Designing a nanobody against YqgF

The starting design was a nanobody modelled against YqgF, a bacterial pre-16S rRNA-processing nuclease. It sat on a loop-rich surface, using all three CDRs and part of its framework.

Target sequence: MTTEKRRWILAIDPGRAKVGYAQVYDDFSHGEMGVAELTGLSSVLKKFCKNTEDPPFAIVVGSGTASNIICKLFKNMDTGISIKFQNEKNTTLMARERYFEENPPKGLFKLIPRGLLSPGEAIDGYAAWIIGEKYMKELSKA

Starting nanobody: QVQLVESGGGLVQAEGSLRLSCLVSGDISDDYVLGWYRQAPGKQREFVARIGWDGGTFYADSVRGRFTISKDNSKKTLYLQMGSLQPEDTAVYYCRLITYRGYWGQGTQVTVSS

Numbering runs sequentially along each chain, not by an antibody scheme. CDR1 reached the target's K84 and Y135, while CDR2 lay against target residues C49 to P55, T79 and G80. CDR3 ran past the target's R7 and F57 toward the helix bearing L139 and S140. All structures and binding effects described here, however plausible, were predicted rather than measured.

Each round made substitutions in the working design, the best nanobody so far. Round 1 tried Y32I+F58I. In CDR1, Y32 had only grazed the target's F57, whereas F58 in CDR2 had rested against target K50, N51 and T52. Predicted binding was greatly reduced, and no reliable pose emerged. Isoleucine may have been a poor replacement for a flat aromatic ring, though either substitution could have been responsible.

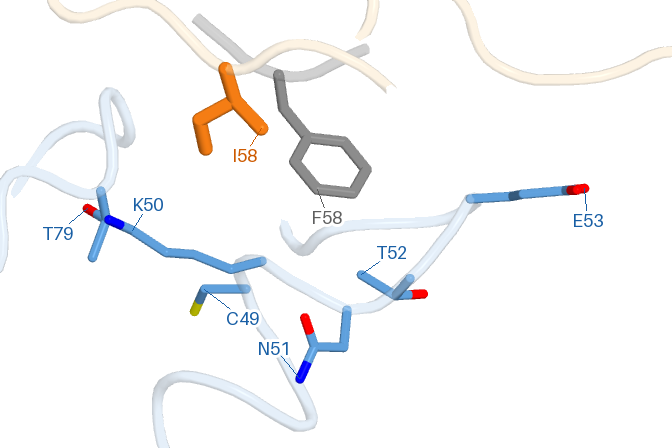
F58I is shown near target K50, N51 and T52, with the old side chain gray, the new one orange and target residues blue. Dashes in these pictures mark polar contacts in a single prediction; the discussion ignores those that don't recur across predictions.

Round 2 made Y100D+R101L in CDR3. Both original residues had hydrogen-bonded through their backbones to the target's R7. Y100 had also lain against target D26, M136, L139 and S140, and R101 had bonded to the backbone of target A142. The modelled interaction got much weaker, and the nanobody could not be placed with confidence. Aspartate may have been ill suited to a partly hydrophobic, partly acidic site, but its effect was not isolated.

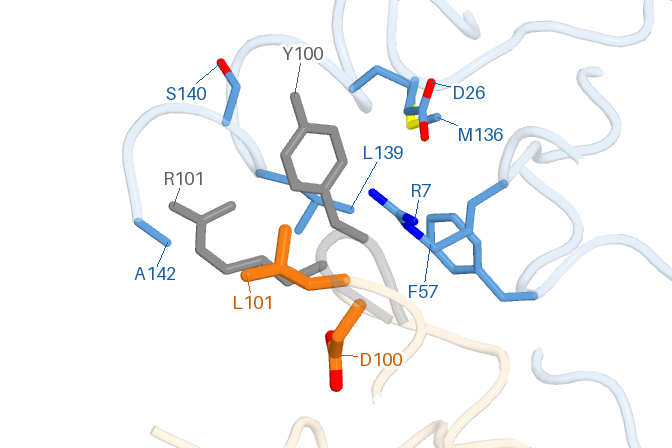
Y100D+R101L is overlaid on the earlier pose near target R7, D26, L139 and A142.

Round 3 introduced G102Y at a CDR3 glycine that had just brushed the target's R7. This was expected to reduce affinity. The pose became uncertain, perhaps because a bulky ring fitted poorly there.

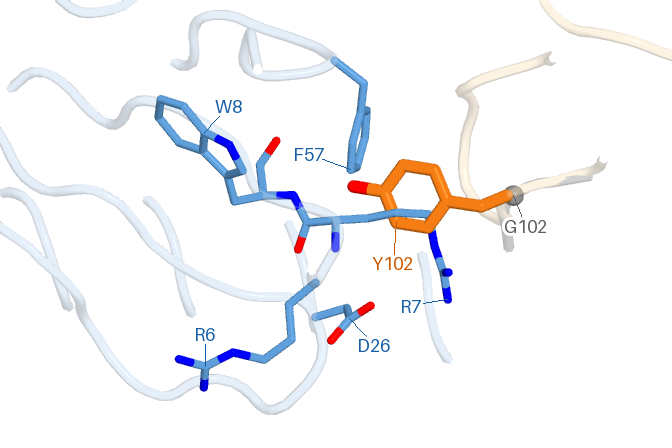
G102Y is overlaid on the earlier pose near target R6, R7 and W8.

Round 4 tried G102D at the same glycine beside the target's R7. Predicted binding was greatly improved, and this became the working design. D102 lay against R7 and formed a salt bridge with it, probably helpful where the binder's own positive R96 also sat close by. Elsewhere, the binder's Y37, F47 and R50 gained contacts with target N51 or T52, while R50 and F58 lost some packing.

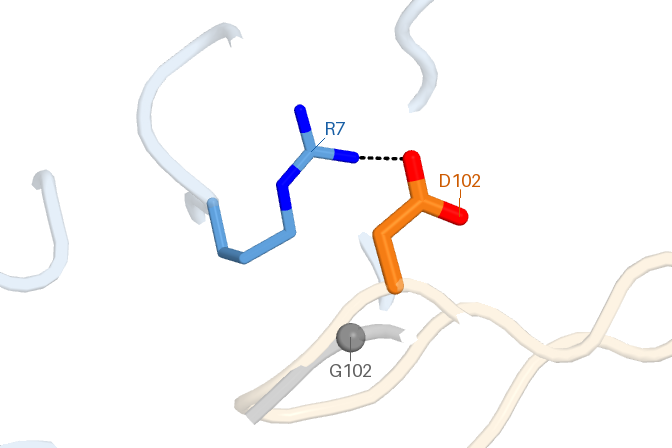
G102D is shown beside target R7.

Round 5 combined D30N+Y100R. In CDR1, D30 had held the target's K84 by a salt bridge and a backbone hydrogen bond, while Y100 still leaned on target D26, M136, L139 and S140. The modelled interaction got stronger, and both substitutions were carried forward. N30 kept the backbone bond, and its neighbour D31 took over the salt bridge. R100 retained the packing against L139 and S140, plausibly through the long hydrocarbon part of its side chain. Neither substitution could be credited alone.

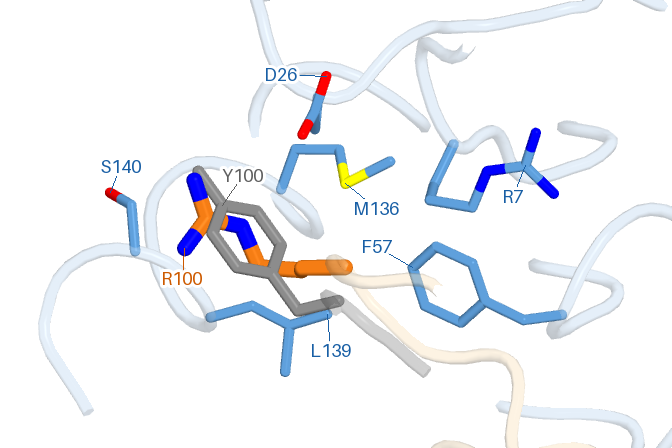
Y100R is shown among target D26, M136, L139 and S140.

Round 6 made D54E+F58N in CDR2. D54 had hydrogen-bonded to the target's S82 through both backbone and side chain, and F58 now rested on target K50 and T79. The pair was expected to reduce affinity sharply. E54 lost the backbone bond to S82 but reached the backbone of target I83, and N58 kept the same partners. The contacts that the binder's Y37, F47 and R50 had gained in round 4 gave way to others, suggesting a less favorable seating.

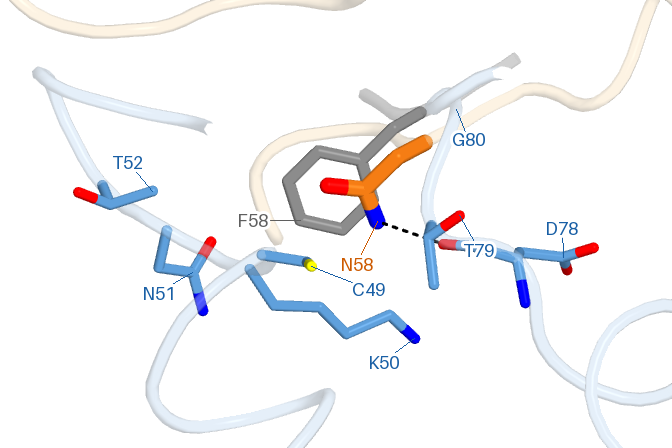
F58N is shown near target K50 and T79.

Round 7 tried S29F+R100Y. S29 in CDR1 had made no lasting target contact, and R100 had lain against target L139 and S140. Predicted binding was much reduced, with no dependable pose. Since earlier designs had accommodated tyrosine at 100, the bulky phenylalanine was the likelier cause, though it was not tested alone.

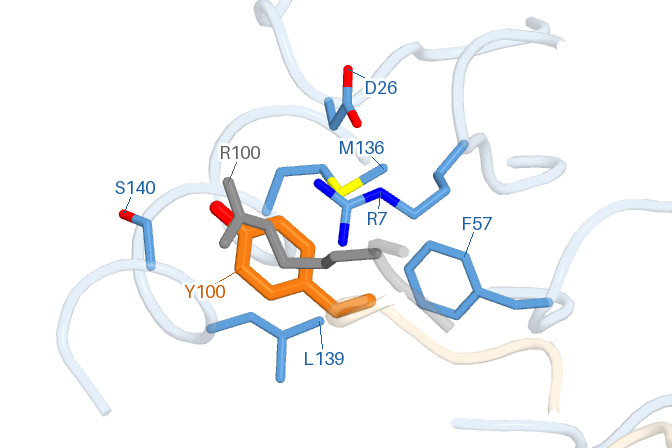
R100Y is shown among target D26, M136, L139 and S140.

Round 8 brought G52H+D54V to CDR2. G52 had shared a backbone-to-backbone hydrogen bond with the target's G80, and D54 had bonded to target S82. The modelled interaction became far weaker, leaving the placement unresolved. Histidine may have crowded the close approach of the backbones, and valine's side chain could not supply aspartate's hydrogen bond.

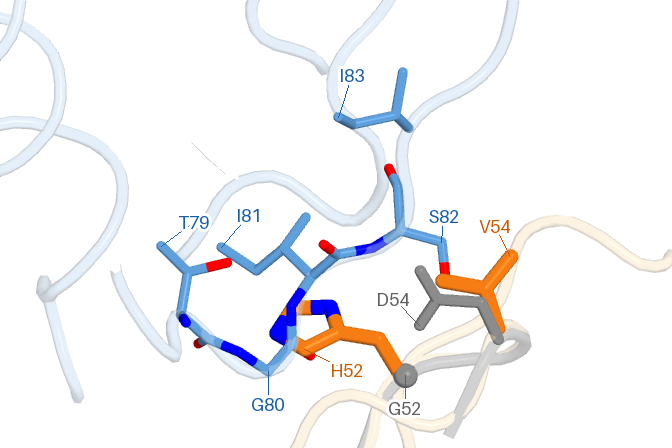
G52H+D54V is overlaid on the earlier pose near target G80, I81 and S82.

Round 9 paired R50H+D102L. In CDR2, R50 had hydrogen-bonded to the target backbone at C49, N51 and T79, while D102 had formed the salt bridge with target R7. A large reduction in affinity was expected, and no clear pose was found. Histidine probably lacked arginine's reach and leucine had no charge to offer, so either could have mattered.

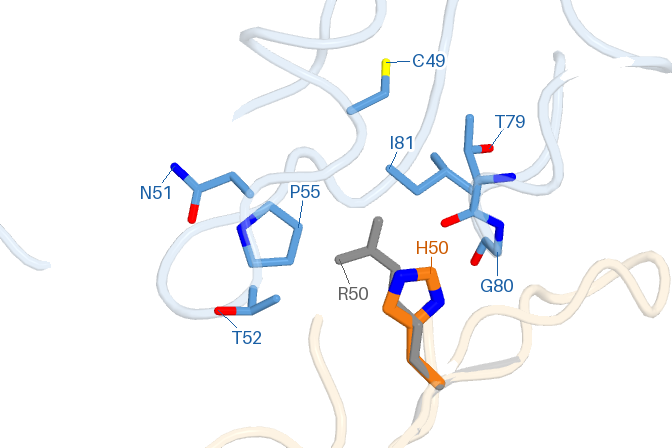
R50H is overlaid on the earlier pose near target C49, N51 and T79.

Round 10 made T57D at a CDR2 residue that had skimmed the target's D78, T79 and G80. Predicted binding was essentially unchanged, and the working design kept threonine. Aspartate touched the same residues just as lightly, suggesting a peripheral position.

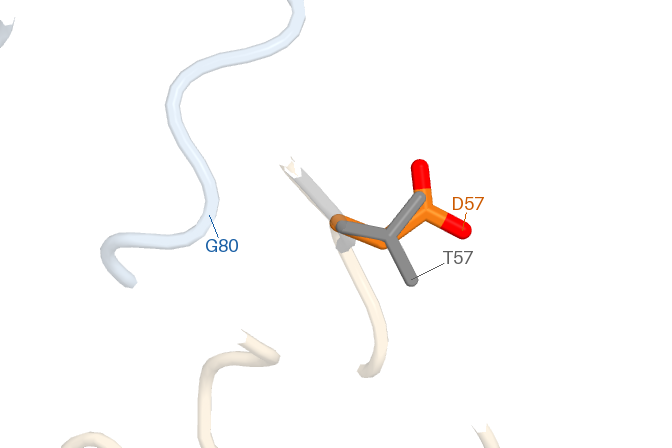
T57D is shown beside target G80.

Round 11 tried V33I in CDR1, where valine had nestled against the target's F57 and I81. The modelled interaction stayed about as strong, and the substitution was not kept. I33 contacted target P55 and F57 instead, and the binder's D31 lost its salt bridge. This hydrophobic patch seemed to accept either branched side chain.

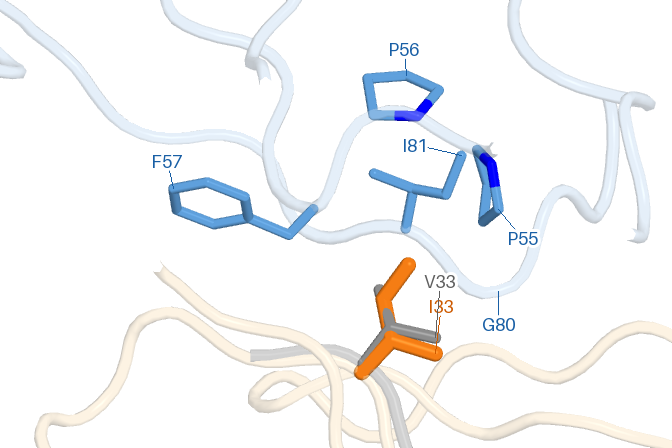
V33I is shown among target P55, F57 and I81.

Round 12 combined I51F+F58R in CDR2. I51 had scarcely met the target's G80, while F58 had leaned on target K50 and T79. Predicted binding was sharply reduced, without a trustworthy pose. Arginine may have been repelled by K50, although loss of the ring would fit all the replacements tried at 58. Each of those came with a second substitution, so the cause remained open.

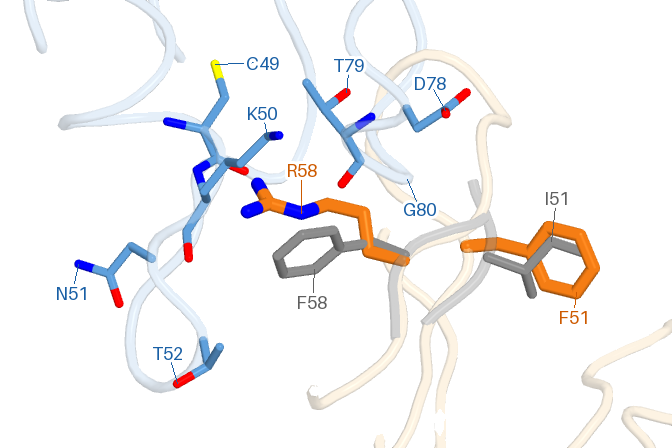
I51F+F58R is overlaid on the earlier pose near target K50, T79 and G80.

Round 13 made Y32W+T99I. Both original residues had brushed the target's F57, and T99 in CDR3 had also grazed target R7. The modelled interaction got weaker. The new side chains still made only glancing contact, while the binder's D31 lost its packing against F57 and D54 lost a hydrogen bond to target S82. The added bulk may have nudged the loops out of place.

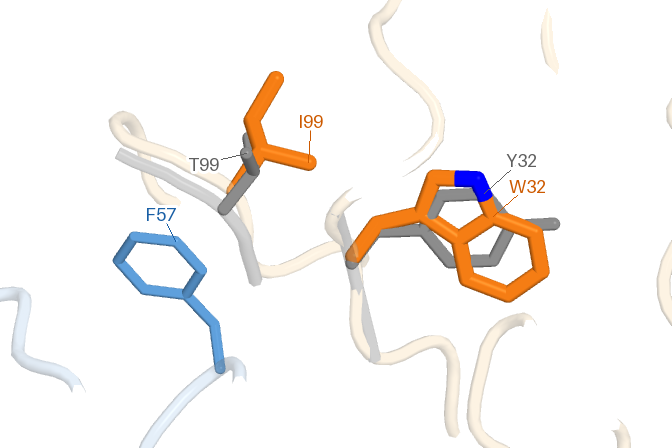
Y32W+T99I is shown near target F57.

Round 14 tried I51K, replacing the CDR2 isoleucine that had lightly touched the target's G80. Little change in affinity was expected, and the working design stayed as it was. Lysine made the same faint contact, so its charge probably found no target partner.

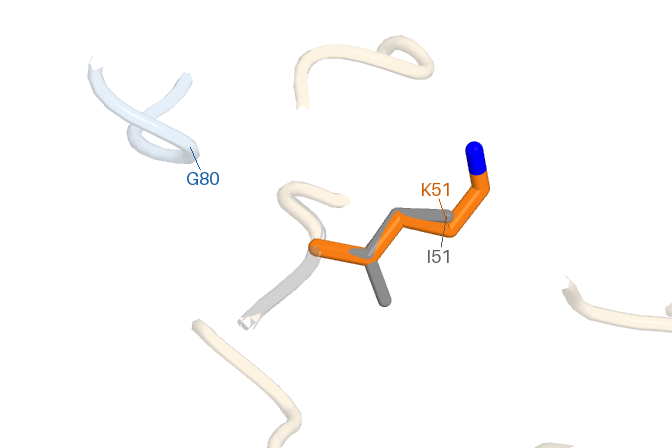
I51K is shown beside target G80.

Round 15 made T99G, removing a CDR3 side chain at the fringe of the target's R7 and F57. Predicted binding was about the same, and threonine was retained. Glycine skimmed the same residues, suggesting that the side chain had contributed little.

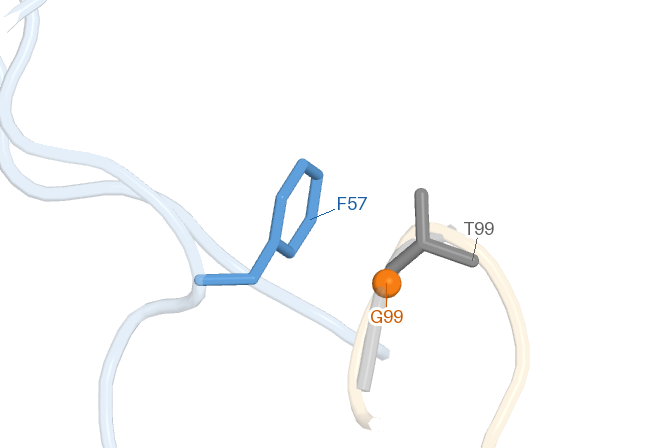
T99G is shown near target F57.

Round 16 tried R50W+R96H. R50 had bonded to the target backbone at C49, N51 and T79. R96 in CDR3 had bonded to the backbone of target E53, while sitting near the like charge of target R7. The modelled interaction got far weaker, and no convincing pose remained. Any relief of repulsion was probably outweighed by losing arginine's long hydrogen-bonding reach at one or both positions.

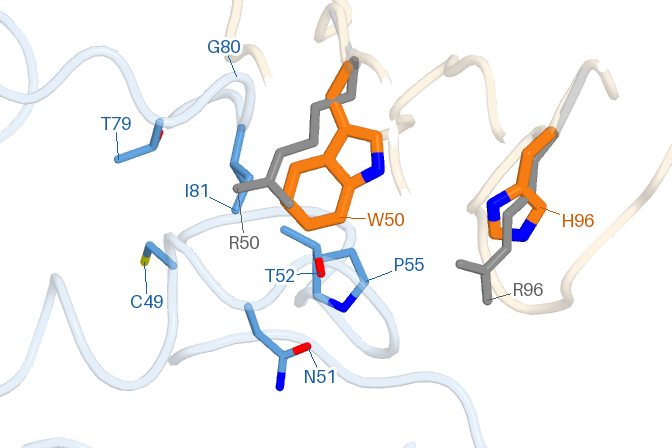
R50W+R96H is overlaid on the earlier pose near target C49, N51, P55 and T79.

The best design overall came from round 5 and carried D30N+Y100R+G102D. Its predicted binding was greatly improved over the start, and its interface was modelled with confidence.

Final nanobody: QVQLVESGGGLVQAEGSLRLSCLVSGDISNDYVLGWYRQAPGKQREFVARIGWDGGTFYADSVRGRFTISKDNSKKTLYLQMGSLQPEDTAVYYCRLITRRDYWGQGTQVTVSS

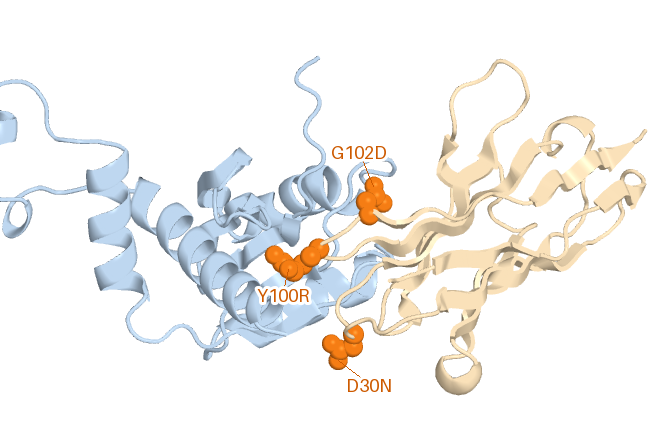
The whole final complex is shown with the target pale blue, the binder pale orange and the side chains that differ from the start as orange spheres.

Against this target, the predictions most clearly favored aspartate at binder position 102, facing the target's R7. With less certainty, because substitutions came in pairs, they favored arginine at 50 to reach the target backbone, glycine at 52 and aspartate at 54 along target G80 to S82, and an aromatic ring at 58. They also favored asparagine at 30 together with arginine at 100, whose long side chain lay against target L139 and S140. The binder's D31 paired with target K84, while its V33 and I98 supplied hydrophobic contact around target F57. Binder positions 51, 57 and 99 tolerated the single substitutions tried, without clear gain. The predictions argued against tyrosine at 102 and, more tentatively, against adding bulk at the edge of the interface or replacing the CDR2 residues that hydrogen-bonded to the target.